The target was the RelE/StbE replicon stabilization toxin from Gammaproteobacteria.

Target sequence: MRDYKLTKQAFKVLKLLVKNDPKVAKKIKNIINNLRNDSITGESLQGYRQFKKIRAGKYRLIYTYQEEILLIAIIEKRETVYQTFAHLAKCTNFLEK

Starting minibinder sequence: MTTYEMIRSADDAAMRDVIARFEAENGVSDTWDGDLVKFVKRQLKAEVAAKGKPSKKELELANLSDEELDDVLAVRFGGLLFDRFDEMAQ

Co-folded model of the target and the binder:
């Protein structure tokens, strides 16, 4: 099972969900582990083919693979996930390597 | 290995040892993640203080704010840190 990393945004959201909505946090954790095992895959993001998205209830995960590491770039509600991704794309060091 | 070297190399095994030492000294609590950041910062500052000529990069890391260091630790160890945080919340 491949190692995984979280952006600051994804880490903060997951921490809040563990405390405030543990059922959703568990669903997201299971999705992450299934991505680490390559047992599921999301859809390619329009305009950003290196990134994929996958549903977790009302949340969307945006992720990519950097070499052999799964990077969880964004965990965000579906209504704002694209706006959040566009904003974080300015943090090029992490999202571009 | 120094705390600086651990962070630069993203050494998960060394980070697990740091977490274990932190928890042995401070226990676990609702503020574990913030307290861990402060513990790591103290280790970085102590390493700089013990050195005759610390590098610019060592000084930069030791002088980060708590929020900036938290960001660095998330990027370097985010999976490890979240897994431990999640275990404690259960």
């Amino acid at each position: 099972m491949r190692d995984y990393k979280l952006t600051k945004q994804a880490f903060k959201v997951l921490k809040l969900l563990v405390k405030n909505d543990p059922k959703v946090a568990k669903k997201i954790k299971n999705i992450i582990n299934n991505l680490r095992n390559d047992s599921i895959t999301g859809e390619s993001l329009q305009g950003y083919r290196q990134f994929k998205k996958i549903r977790a209830g009302k949340y969307r995960l945006i992720y990519t693979y950097q070499e052999e590491i799964l990077l969880i770039a964004i965990i965000e509600k579906r209504e704002t996930v694209y706006q959040t991704f566009a904003h974080l794309a300015k943090c090029t060091n992490f999202l571009e390597k | 290995m120094t705390t600086y070297e651990m962070i630069r190399s993203a050494d998960d095994a060394a980070m697990r040892d740091v977490i274990a030492r932190f928890e042995a000294e401070n226990g676990v609590s609702d503020t574990w993640d913030g307290d861990l950041v402060k513990f790591v910062k103290r280790q970085l500052k102590a390493e700089v203080a013990a050195k005759g000529k610390p590098s610019k990069k060592e000084l930069e890391l030791a002088n980060l704010s708590d929020e900036e260091l938290d960001d660095v630790l998330a990027v370097r160890f985010g999976g490890l840190l979240f897994d431990r945080f999640d275990e404690m919340a259960q």

Nothing was measured in the lab: every structure and outcome here was a computer prediction.

## Trial 1: Position 86

Taken alone, leucine in place of the binder's Asp86 was predicted to give far tighter binding than the starting design. Aspartate had formed a salt bridge with the target's Lys29, whereas leucine nestled against Val18, Ala25, Lys26 and Lys29. Lysines have long hydrocarbon stems, so this patch was probably greasier than its charges suggested. The variant became the running best.

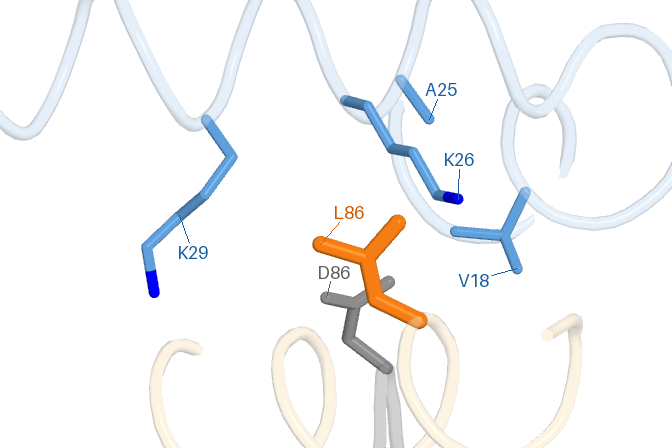
Leucine (new, orange) in place of Asp86 (old, gray), with target Val18, Ala25, Lys26 and Lys29 in blue. Only one of the repeated predictions is pictured each time, with dashes for its possible hydrogen bonds; the description keeps to bonds found in a majority of the models.

## Trial 2: Positions 83 and 85

With tryptophan in place of Asp83 and glutamate in place of Phe85, the predicted interface was far worse than the running best's. Aspartate had paired with target Lys29, and phenylalanine had covered target Phe11, Lys15 and Val18. The variant could not be placed reliably, leaving both losses as suspects.

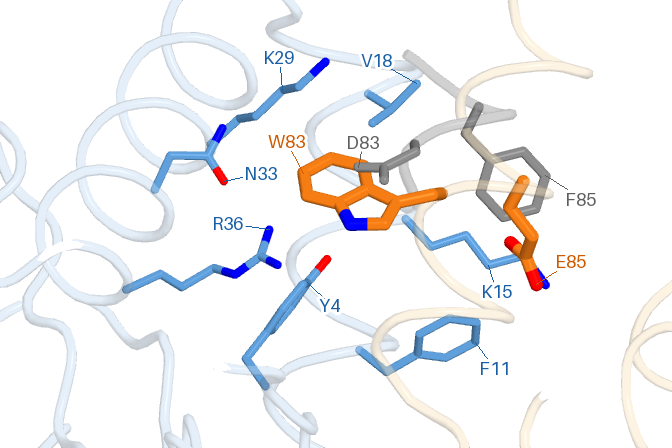
Tryptophan in place of Asp83 and glutamate in place of Phe85, near target Phe11, Val18 and Lys29.

## Trial 3: Position 86

For histidine in place of Leu86, expected binding was far weaker than the running best's. Histidine still touched the target's Lys26 and Lys29 but missed Val18 and Ala25, suggesting that the nonpolar half of the patch mattered.

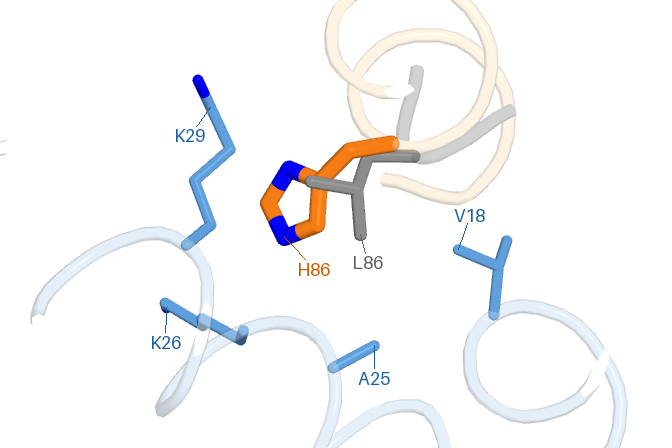
Histidine in place of Leu86, beside target Val18, Ala25, Lys26 and Lys29.

## Trial 4: Positions 12 and 70

The model said that lysine in place of Asp12 and glutamate in place of Asp70 strengthened the interface. Binder position 12, previously without a steady partner, gained a salt bridge to target Asp3, while position 70 kept its bridge to target Lys15. Either the new charge pair or glutamate's longer reach could have helped, and both substitutions were carried forward.

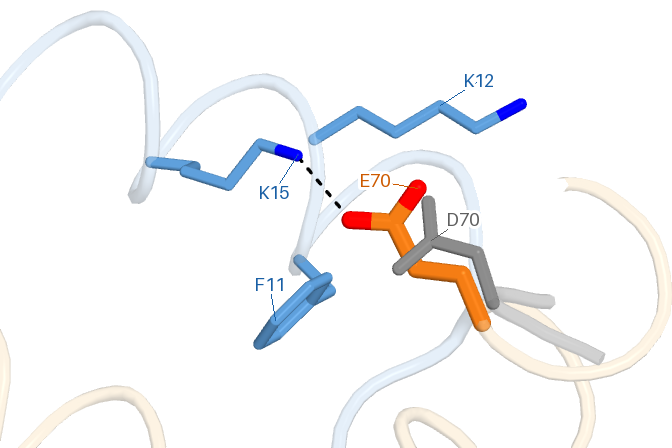
Glutamate in place of Asp70, with target Phe11, Lys12 and Lys15.

## Trial 5: Positions 33 and 34

Engineered into the running best, methionine in place of Asp33 and aspartate in place of Gly34 tightened predicted binding. Position 33 gave up its salt bridge to target Lys15 but now lay against both that lysine and Phe11. Position 34, previously unengaged, formed bridges to target Lys15 and Lys19. The pair seemed to add nonpolar contact while moving the charge next door, and both were kept.

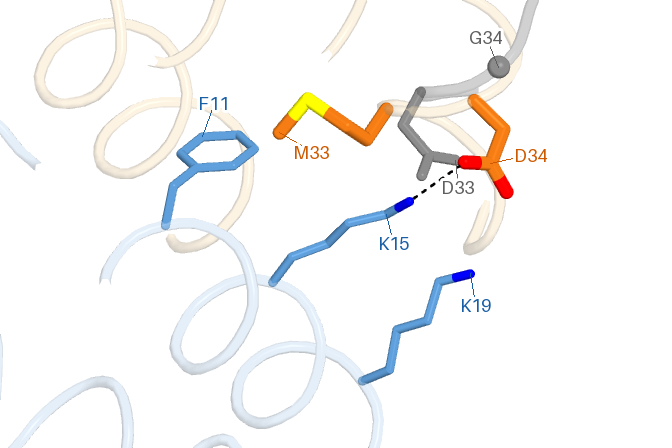
Methionine in place of Asp33 and aspartate in place of Gly34, near target Phe11, Lys15 and Lys19.

## Trial 6: Positions 71 and 82

With tyrosine in place of Asp71 and glutamate in place of Phe82, computed affinity fell sharply. Aspartate had touched target Lys8 and paired with target Lys12, while phenylalanine had rested on Leu14, Val18 and Lys29. No dependable complex emerged, but burying a charge on that nonpolar surface was plausibly costly.

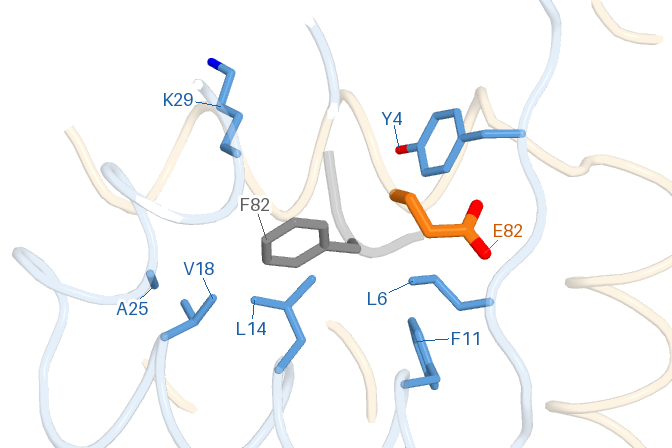
Glutamate in place of Phe82, among target Leu14, Val18 and Lys29.

## Trial 7: Positions 71 and 81

The variant with glycine in place of Asp71 and alanine in place of Leu81 was predicted to bind far less tightly than the running best. Glycine lost the bridge to target Lys12 and only grazed Lys8. Alanine still met target Phe11, though with less side chain to offer. Glycine may also have destabilized the binder's helix.

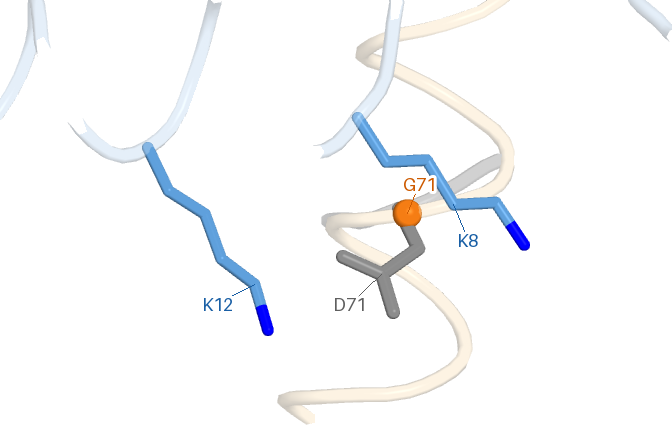
Glycine in place of Asp71, beside target Lys8 and Lys12.

## Trial 8: Position 70

The modelled interface for tryptophan in place of Glu70 was far worse than the running best's. Tryptophan kept contact with target Phe11 but lost Lys15, salt bridge included. The binder's Asp34 also lost both its bridges, and Met33 left target Phe11, so the bulky ring apparently disturbed a whole cluster.

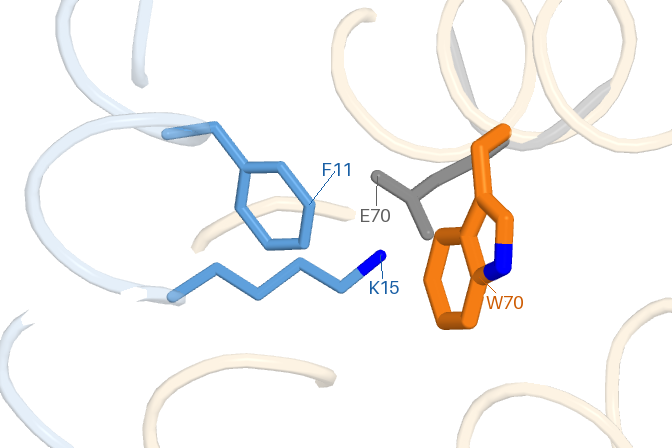
Tryptophan in place of Glu70, with target Phe11 and Lys15.

## Trial 9: Positions 74 and 86

For leucine in place of Ala74 and tryptophan in place of Leu86, expected binding was much weaker than the running best's. Position 74 added target Lys8 to its Phe11 contact, and tryptophan kept all of Leu86's partners. However, the binder's Met33 lost target Lys15 and Asp34 lost its bridges, perhaps because the extra bulk shifted the binder.

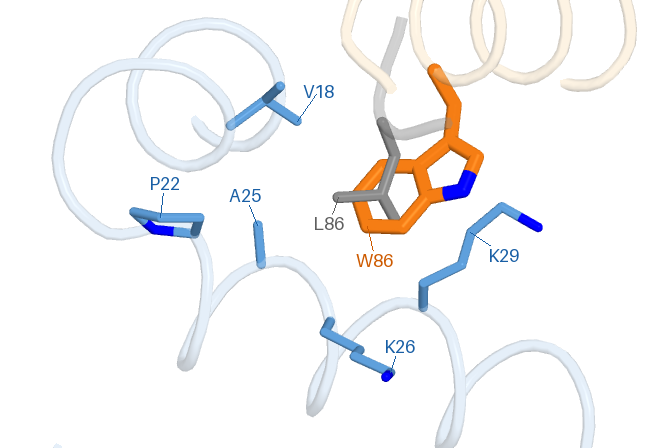
Tryptophan in place of Leu86, near target Val18, Ala25, Lys26 and Lys29.

## Trial 10: Positions 12 and 82

According to the model, arginine in place of the binder's Lys12 and glutamate in place of Phe82 greatly weakened the interface. The complex was too uncertain to read contacts from. Arginine preserved the charge that had paired with target Asp3, so suspicion fell mainly on glutamate replacing the ring beside target Leu14 and Val18.

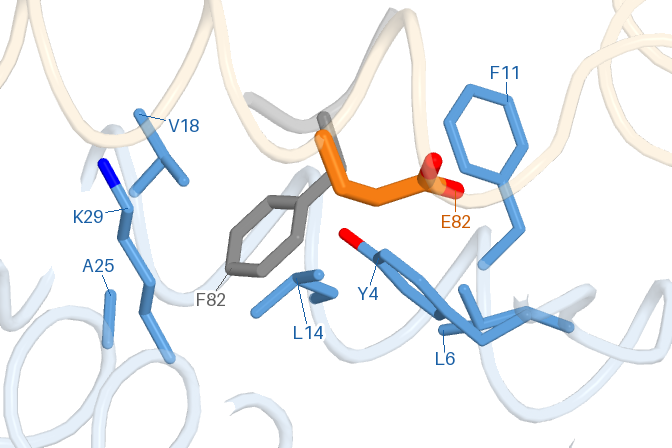
Glutamate in place of Phe82, with target Phe11, Leu14 and Val18.

## Trial 11: Positions 74 and 78

Built into the running best, glycine in place of Ala74 and isoleucine in place of Gly78 loosened predicted binding drastically. Alanine had sat against target Phe11, and Gly78 had brushed Leu6 and Phe11. Crowding by isoleucine or a less stable helix were possible causes, but there was no trustworthy structure to check.

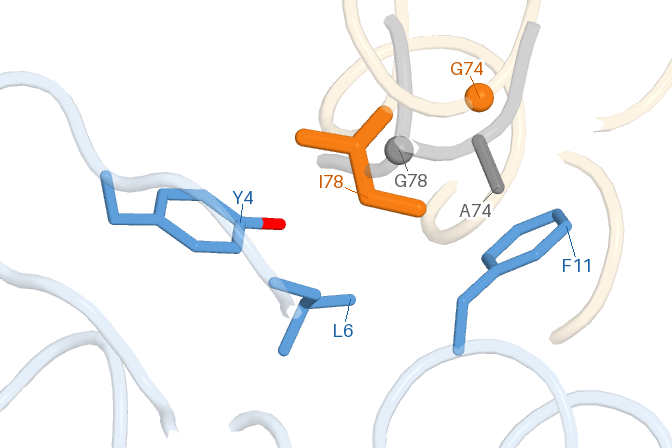
Glycine in place of Ala74 and isoleucine in place of Gly78, near target Tyr4, Leu6 and Phe11.

## Trial 12: Positions 12 and 34

As a result of glycine in place of the binder's Lys12 and tyrosine in place of Asp34, predicted affinity decreased. Neither newcomer held a steady contact, so the old residues' bridges to target Asp3, Lys15 and Lys19 vanished. Those charge pairs had probably been contributing.

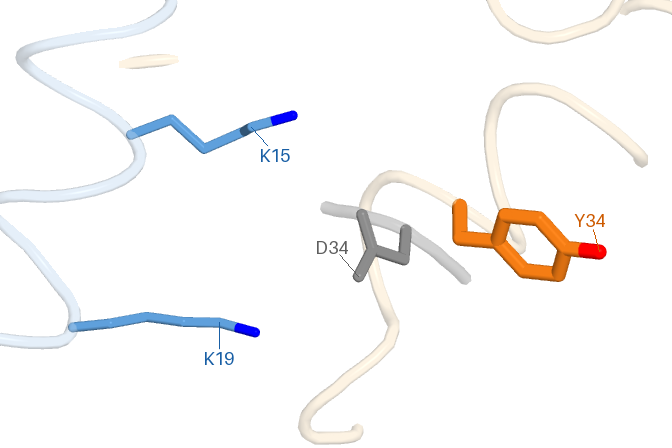
Tyrosine in place of Asp34, with target Lys15 and Lys19.

## Trial 13: Positions 82 and 86

Taken together, tyrosine in place of Phe82 and tryptophan in place of Leu86 were predicted to give looser binding than the running best. Tyrosine kept target Leu14 and Val18 but lost Lys29, while tryptophan lost Val18. The larger, more polar rings seemed a poorer fit for this surface.

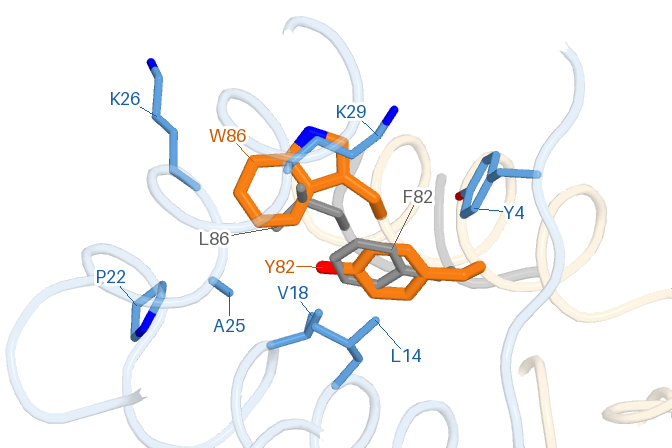
Tyrosine in place of Phe82 and tryptophan in place of Leu86, beside target Leu14, Val18 and Lys29.

## Trial 14: Positions 33 and 85

With glutamate in place of Met33 and tyrosine in place of Phe85, the computed interface was far poorer than the running best's. Glutamate gave up target Phe11 and bridged to Lys19, which the binder's Asp34 released. Tyrosine traded target Lys19 for Phe11. Adjacent acids may have competed, or the hydroxyl may have sat badly near target Val18.

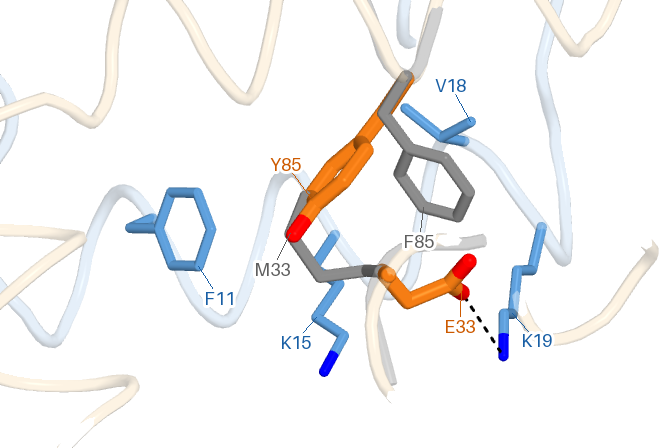
Glutamate in place of Met33 and tyrosine in place of Phe85, near target Phe11, Lys15, Val18 and Lys19.

## Trial 15: Positions 41 and 85

For serine in place of Lys41 and methionine in place of Phe85, expected binding was stronger than the running best's. Methionine kept target Lys15 and Val18 and exchanged Lys19 for Phe11, while neither residue at 41 made steady contact. Tyrosine had reached the same partners, so contacts alone did not explain the gain. Methionine's flexibility, or less positive charge near a lysine-rich target, might have helped. Both substitutions were carried forward.

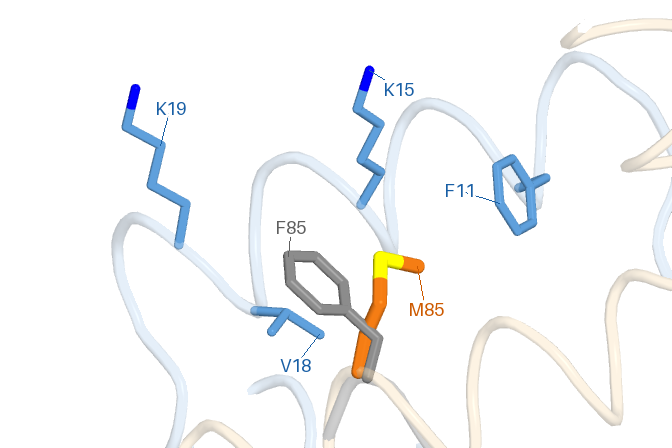
Methionine in place of Phe85, with target Phe11, Lys15, Val18 and Lys19.

## Trial 16: Positions 70 and 85

The model said that tyrosine in place of Glu70 and aspartate in place of Met85 weakened the interface. At 70, the salt bridge to target Lys15 became a hydrogen bond. The short, charged aspartate kept target Val18 but lost Phe11 and Lys15. Either change could have been responsible.

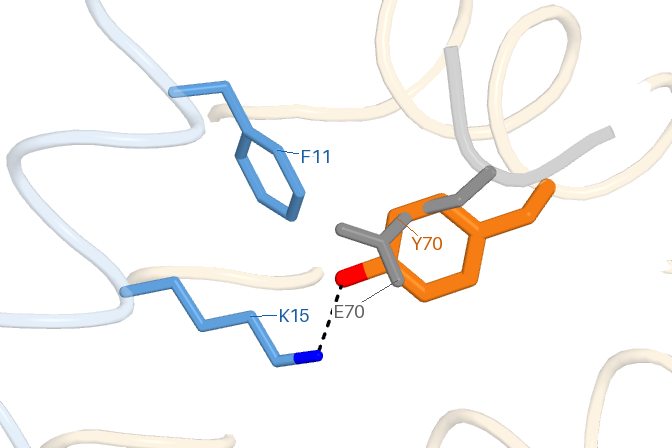
Tyrosine in place of Glu70, beside target Phe11 and Lys15.

## Trial 17: Positions 75 and 82

Introduced into the running best, tyrosine in place of Val75 and glutamine in place of Phe82 greatly loosened modelled binding. Valine had skimmed target Leu6 and Lys8, whereas tyrosine reached Lys97. Glutamine hydrogen-bonded to the backbone of target Phe11 and kept Leu14, but lost Val18, Ala25 and Lys29, probably a poor exchange.

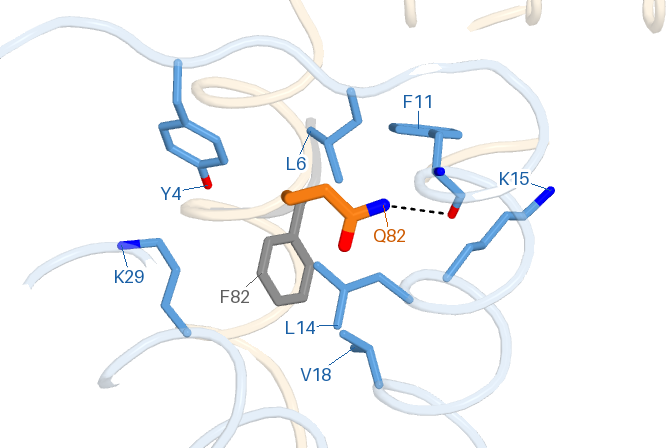
Glutamine in place of Phe82, among target Phe11, Leu14, Val18 and Lys29.

## Trial 18: Position 67

With asparagine in place of Glu67, predicted affinity held about level. Glutamate had only brushed target Lys12 and asparagine found no steady partner, suggesting a peripheral position. The running best stayed unchanged.

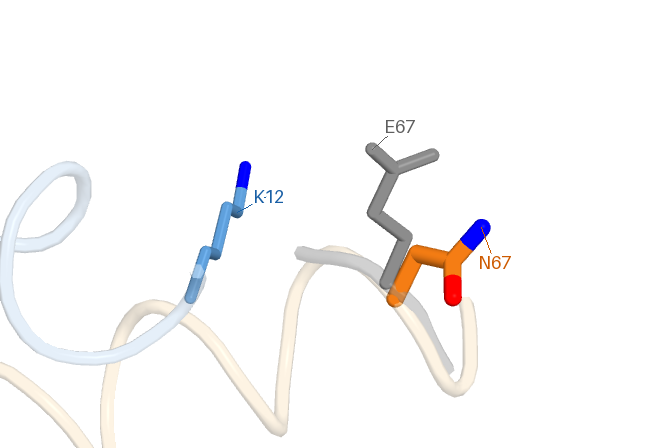
Asparagine in place of Glu67, near target Lys12.

## What the predictions favored

The best design overall came from trial 15, with predicted binding far better than the start's. It carried Lys12, Met33, Asp34, Ser41, Glu70, Met85 and Leu86.

Final sequence: MTTYEMIRSADKAAMRDVIARFEAENGVSDTWMDDLVKFVSRQLKAEVAAKGKPSKKELELANLSDEELEDVLAVRFGGLLFDRMLEMAQ

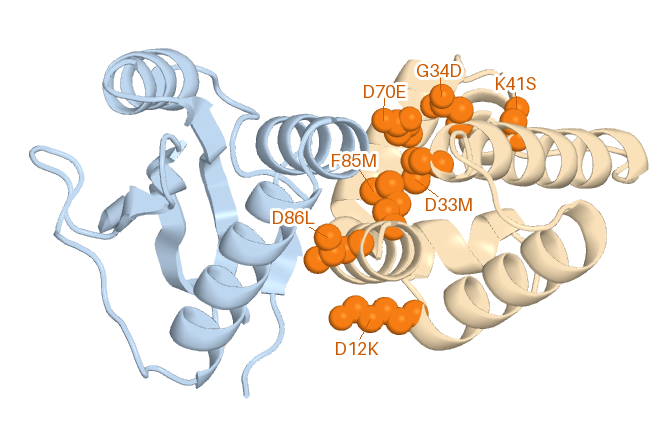
The final complex, with the target pale blue, the binder pale orange and side chains that differ from the start as orange spheres.

The predictions favored a nonpolar core on the binder's fifth helix: Phe82 against target Leu14 and Val18, Met85 across Phe11, Lys15 and Val18, and Leu86 on Ala25, Lys26 and Lys29. The binder's Met33, Ala74 and Leu81 gathered around target Phe11.

Around that core, they favored complementary charges: binder Asp34 and Glu70 for target Lys15, Asp71 for target Lys12, Asp83 for target Lys29, and binder Lys12 for target Asp3.

They disfavored aspartate or histidine at binder position 86 and tryptophan at 70. Judging only from paired substitutions, other things to avoid were polar residues at 82, acids at 85, extra bulk at 78 or 86, and new glycines in the fifth helix.